Biochemist: The target is the flagellar secretion chaperone FliS from Bacillales: MAINNPYRTYQKQAVTTAKPEELTFMLYQGMVKFIRLSKMSLQNKNIEEAHSYNLRVQDILSELMVTLKQGNTIADHLLPIYDYMKYRLIEANLHKKLDLLEEVEGYAVELSETWSAAMKVNKTNN

The starting nanobody, numbered sequentially along its chain, is: DVQLQASGGGSVQAGGSLRLSCVASQNIDSFLLIGWYRQVPGSQRERVALIFDGNLIYAGSVEGRFTISRDNAKNSIYLQMNNLKPEDSAVYYCRAIDGREYWGQGTQVTVSS

Computed backbone of the complex, before any changes:
Amino acid sequence: MAINNPYRTYQKQAVTTAKPEELTFMLYQGMVKFIRLSKMSLQNKNIEEAHSYNLRVQDILSELMVTLKQGNTIADHLLPIYDYMKYRLIEANLHKKLDLLEEVEGYAVELSETWSAAMKVNKTNN
Amino acid sequence: DVQLQASGGGSVQAGGSLRLSCVASQNIDSFLLIGWYRQVPGSQRERVALIFDGNLIYAGSVEGRFTISRDNAKNSIYLQMNNLKPEDSAVYYCRAIDGREYWGQGTQVTVSS
């Protein structure tokens, strides 16, 4: 019998205060997590579980979009990217395509790493 | 479709407290993103408090004063607002996301000095 990771099925409440850019980073990390879970579920032939994790990523993308309509130049660049990721995730669920999940994972990782690097520059004033 | 009904707004003196409630028309236990937002006319929406993947996340402006919670048996989320300040005056909206986004209608909070 495989031993399940208790943190996969159990969530502990954590309380944090986050600046807007820190919340964005947390959402990007959440996307990477759920894309990877979706991929693992699909590889294990757990189709319904894979679709459920995929929908979690789509929910995160919807949350990311809620603050982007405010006339920000960065928002104008990010909105099409988020929209495309969501479209590809919908396609991945329709066709059960692992390679589409891998494509979106690549975008999520790049977003996460780029955002993290930008936050480090801001902290050092360099 | 899920319907969200927000209530509990009102007028209060600075330093006072209010508790906002948001009742969902169906179970929302599995929703990844549930939260409270506020908006002053002419301004952008501000996230106030969010439940995301088991984390409770607060805006810096409300840290230590506001508490988000949920009661899954009642399909409800709450925002306990303590030590209210005039700058907390806004229309407050609850939101939940599960493949689709759902918004409650706003409830007005007015804090007088």

How does it sit?

Structural biologist: Its CDR1, CDR3 and framework meet a helical face of FliS, where the binder's Arg47 and Arg95 form salt bridges with the target's Glu63. CDR2 also pairs its backbone with the target's strand from Ala14 to Ala18. All structures and outcomes here are computed, so experiments might disagree. Each mutant is compared with the template, the best design so far.

Biochemist: In CDR2, Leu50 packs on the target's Leu23, and Asn55 grazes its Ala14. Does L50V with N55I reduce affinity?

Structural biologist: Yes, predicted affinity drops, and no reliable pose emerges. Valine may fall short of Leu23, but either swap could be responsible.

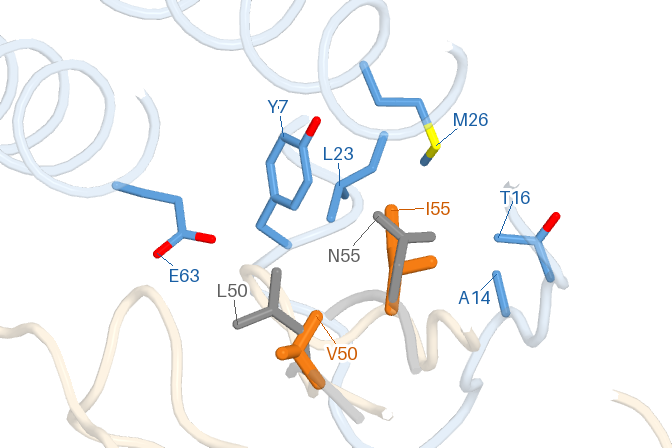
L50V and N55I near the target's Leu23, Ala14 and Met26, with old side chains gray, new ones orange and target residues blue. Dashes in these pictures mark polar contacts in a single prediction; the text counts only contacts that most of the models share.

Biochemist: Phe52 in CDR2 rests against the target's Leu27 and Ile60. Verdict on F52T?

Structural biologist: Predicted to be detrimental, with the binder's placement uncertain. Threonine is probably too small and polar to cover that hydrophobic patch.

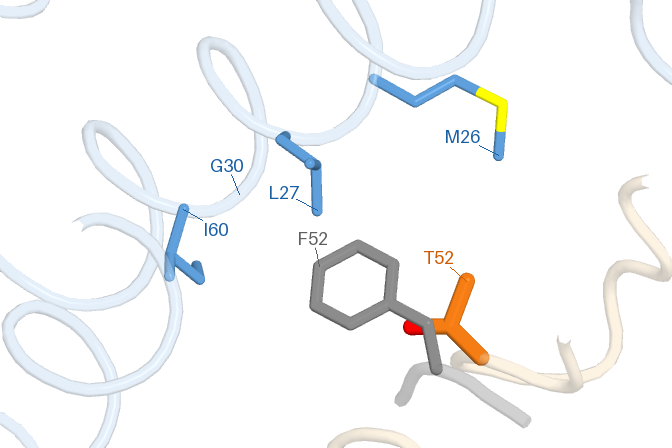
F52T beside the target's Leu27 and Ile60.

Biochemist: Is F52D, replacing that same ring, likely to harm binding?

Structural biologist: Yes, likely harmful, again without a dependable pose. Aspartate also gives up the hydrophobic cover, and burying its charge would be costly.

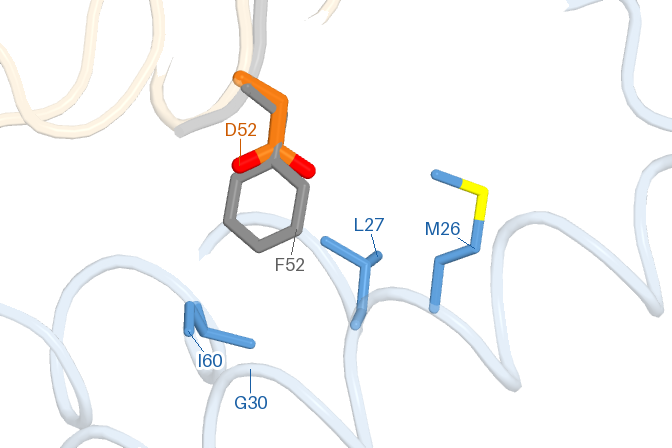
F52D overlaid on the template's pose, near the target's Leu27 and Ile60.

Biochemist: Leu32 in CDR1 packs against the target's Phe34, Arg56 and Ile60. Summarise the consequence of L32I.

Structural biologist: Reduced binding is predicted, and the pose is unresolved. Isoleucine is just as greasy, so shape may matter: it branches closer to the backbone.

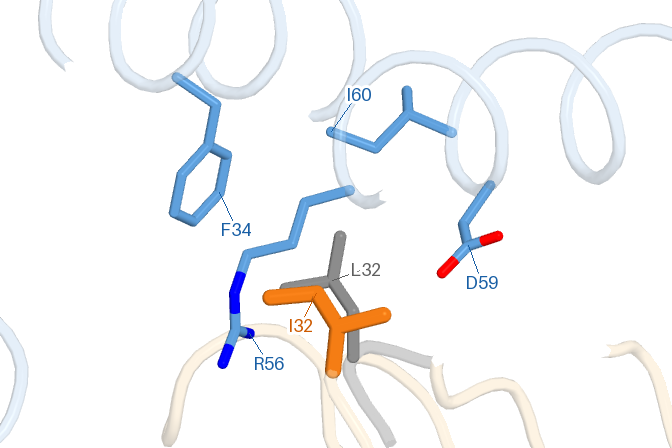
L32I among the target's Phe34, Arg56 and Ile60.

Biochemist: Neighbouring Phe31 only brushes the target's Arg56. True or false: with F31Y, the binder no longer binds as well as the template.

Structural biologist: False; it is predicted to bind about as well. Tyr31 makes no lasting contact, suggesting a peripheral position. The binder's Tyr37 and Gln44 gain packing on the target's Glu63 and Lys69, but the template stays.

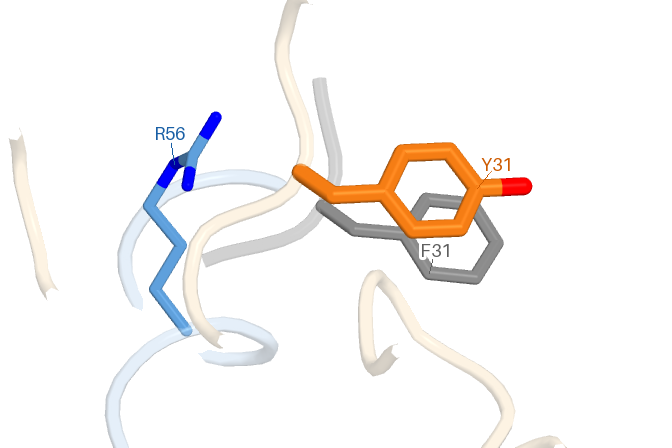
F31Y near the target's Arg56.

Biochemist: Asp53 in CDR2 forms a salt bridge with the target's Lys33 and touches its Phe34. Does D53N reduce affinity?

Structural biologist: Yes, modelled affinity falls, with no trustworthy pose. Asparagine keeps the size but loses the charge, which points to the salt bridge.

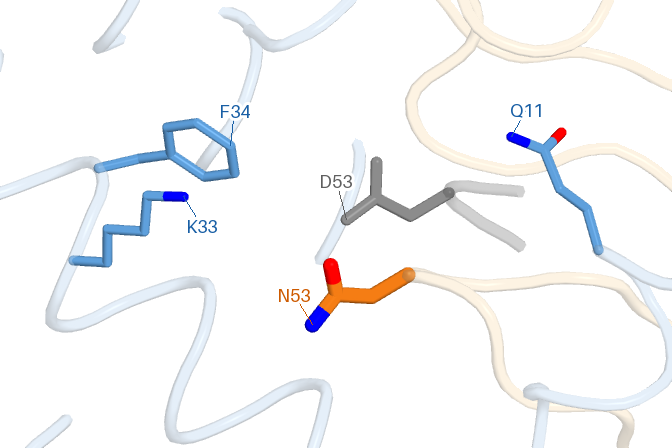
D53N beside the target's Lys33 and Phe34.

Biochemist: Leu33 in CDR1 lies against the target's Asp59 and Glu63. Verdict on L33Y with D53L, which replaces the partner of the target's Lys33?

Structural biologist: Detrimental in the predictions, which settle on no clear pose. Leucine cannot form the salt bridge and tyrosine may crowd its site, but their effects cannot be separated.

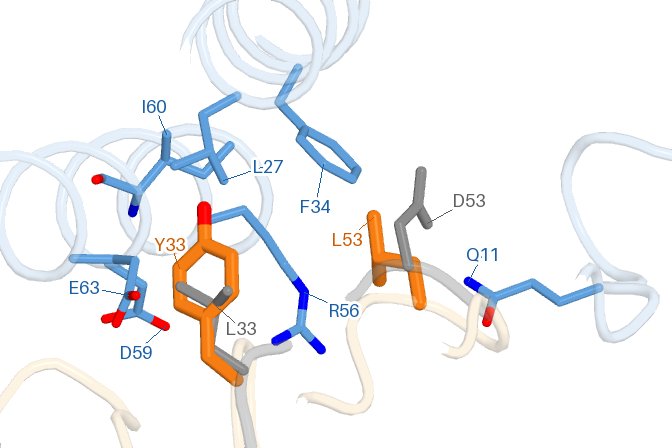
L33Y and D53L overlaid on the template's pose, near the target's Asp59, Glu63 and Phe34.

Biochemist: Gly54 in CDR2 skims the target's Lys12, Gln13 and Ala14. Is G54T, together with D53W at the salt bridge, likely to be harmful?

Structural biologist: Yes, likely harmful, and the placement is doubtful. The charge is gone again, and threonine might strain a turn suited to glycine.

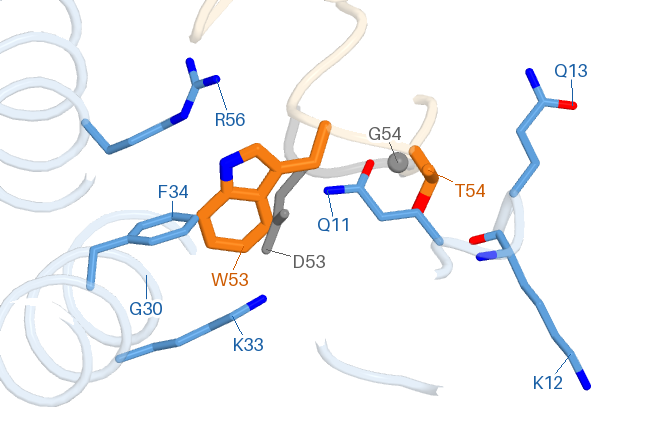
D53W and G54T overlaid on the template's pose, near the target's Gln13, Lys33 and Phe34.

Biochemist: Leu56 in CDR2 packs on the target's Gln13 and Val15, with backbone hydrogen bonds to Ala14 and Thr16. Summarise the effect of L56I.

Structural biologist: Predicted binding is essentially unaltered, so the template stays. Ile56 retains only the backbone bond to Thr16, suggesting that this side chain's packing matters little.

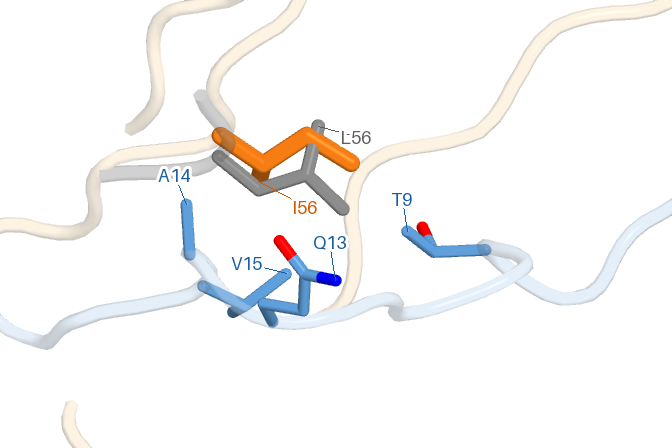
L56I beside the target's Gln13, Ala14 and Val15.

Biochemist: Back to Asp53, beside the target's Lys33 and Phe34. True or false: with D53F, it no longer binds as well.

Structural biologist: True, it is predicted to bind less well and lacks a convincing pose. Any aromatic contact with Phe34 apparently cannot replace the charge pair.

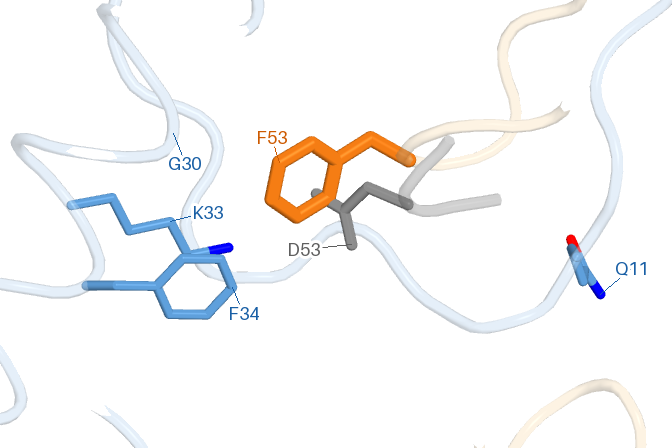
D53F near the target's Lys33 and Phe34.

Biochemist: Does D53Y, offering the target's Lys33 a hydroxyl instead, reduce affinity?

Structural biologist: Yes, computed affinity decreases, with no firm pose. Every replacement tried here removes the negative charge, the likeliest common cause.

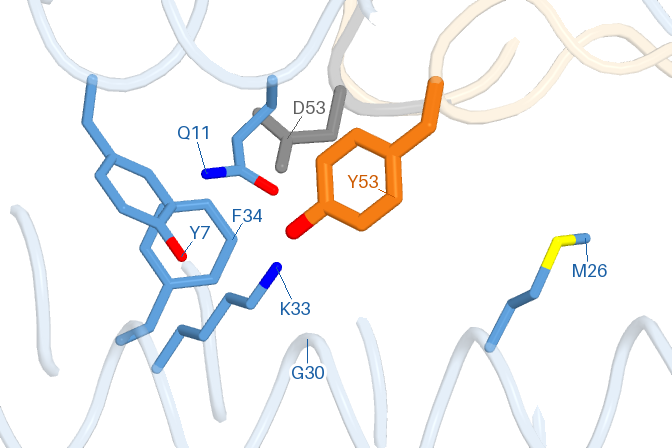
D53Y near the target's Lys33 and Phe34.

Biochemist: Leu32 still sits against the target's Phe34, Arg56 and Ile60. Verdict on L32F?

Structural biologist: Predicted to be strongly beneficial, and it becomes the template. Phe32 keeps those contacts and adds the target's Asp59. A broad, flat ring plausibly fills this site better than leucine or isoleucine. Elsewhere, the binder's Gln44 gains the target's Lys69, while Leu33 loses the target's Glu63.

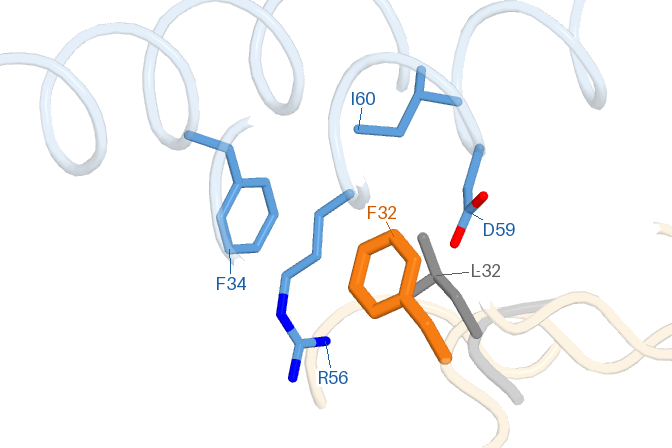
L32F among the target's Phe34, Arg56, Asp59 and Ile60.

Biochemist: Leu33 now packs only on the target's Asp59, which Asp98 in CDR3 just grazes. Is L33I with D98R likely to be harmful?

Structural biologist: No, likely beneficial, and both swaps enter the template. Ile33 contacts the target's Asp59, Ile60 and Glu63, while Arg98 hardly meets Asp59. The binder's Phe32 loses its packing on Asp59, and Arg47 its packing on Glu63. A snugger fit at 33 or relief of charge repulsion at 98 could explain the gain; neither is isolated.

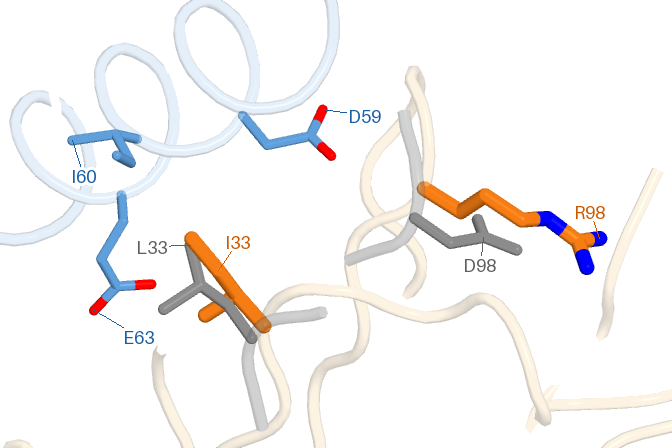
L33I and D98R near the target's Asp59, Ile60 and Glu63.

Biochemist: Ile97 in CDR3 packs on the target's Asp59 and Glu63. Summarise what I97L does.

Structural biologist: Greatly enhanced binding is predicted, making this the new template. Leu97 packs only on Asp59, and the binder's Gln44 gains a hydrogen bond to the backbone of the target's Thr67. Those contacts do not readily explain so large a gain.

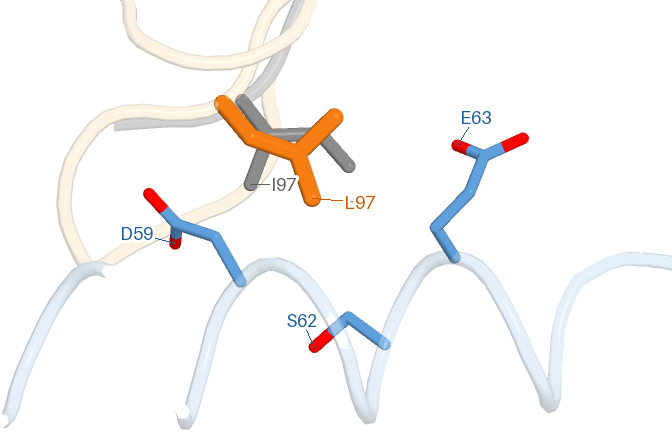
I97L beside the target's Asp59, Ser62 and Glu63.

Biochemist: Leu56 still lies along the target's Gln13 to Thr16. True or false: with L56F, it no longer binds as well.

Structural biologist: False; modelled binding is about the same, and the template is kept. Phe56 preserves the packing and both backbone bonds. As with isoleucine, backbone pairing seems to matter more than side-chain shape.

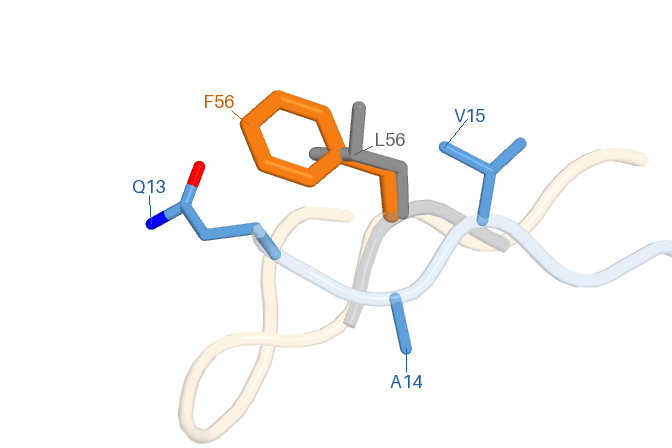
L56F beside the target's Gln13, Ala14 and Val15.

Biochemist: Ile33 touches the target's Asp59, Ile60 and Glu63, and Leu97 its Asp59. Does I33F with L97I reduce affinity?

Structural biologist: Yes, predicted affinity falls sharply, so neither is kept. Phe33 adds the target's Leu27 and Ile97 still touches Asp59, while the binder's Asn55 loses the target's Met26. The ring may crowd the interface, but undoing I97L could by itself account for the drop.

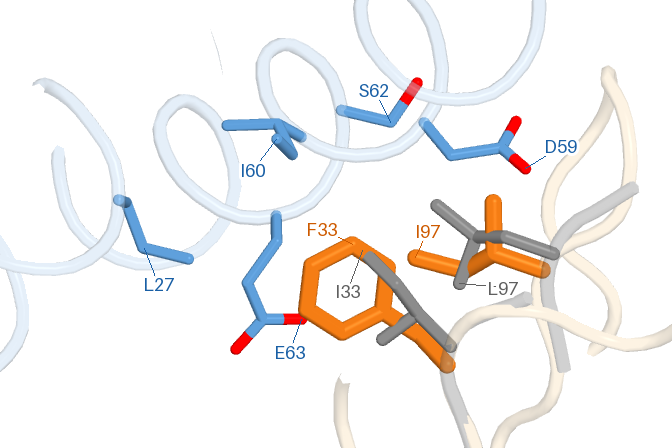
I33F and L97I near the target's Leu27, Asp59, Ile60 and Glu63.

Biochemist: Which design is best overall?

Structural biologist: The one carrying L32F, L33I, D98R and I97L. It is predicted to bind far better than the starting design, with a confidently modelled interface: DVQLQASGGGSVQAGGSLRLSCVASQNIDSFFIIGWYRQVPGSQRERVALIFDGNLIYAGSVEGRFTISRDNAKNSIYLQMNNLKPEDSAVYYCRALRGREYWGQGTQVTVSS

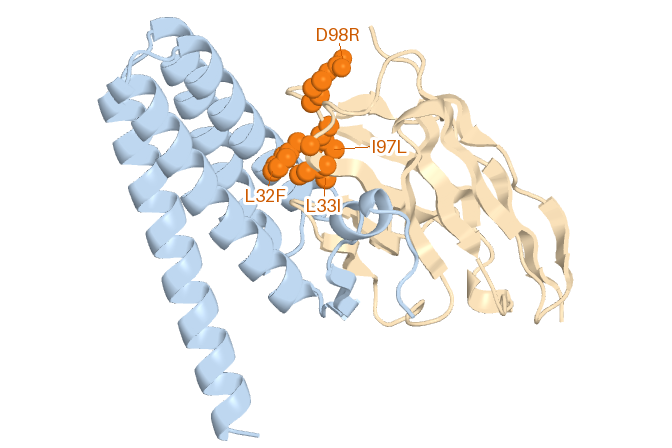
The final complex, with the target pale blue, the binder pale orange and the side chains changed from the start as orange spheres.

Biochemist: So what does FliS want from a binder?

Structural biologist: The predictions favor phenylalanine at binder position 32, against the target's Phe34, Arg56 and Ile60, and at 52, over its Leu27 and Ile60. They favor aspartate at 53 for the target's Lys33, and leucine over isoleucine at 97. Ile33 and Arg98 are supported only as a pair.

The binder's Tyr37, Arg47 and Arg95 around the target's Glu63 persist, as does CDR2's pairing with the target's strand, though their importance is untested. Positions 31 and 56 tolerate the swaps tried. The predictions argue against small polar residues at 52, losing the charge at 53, and isoleucine at 32 or 97. Aromatics at 33 also look risky, although they appear only alongside other swaps.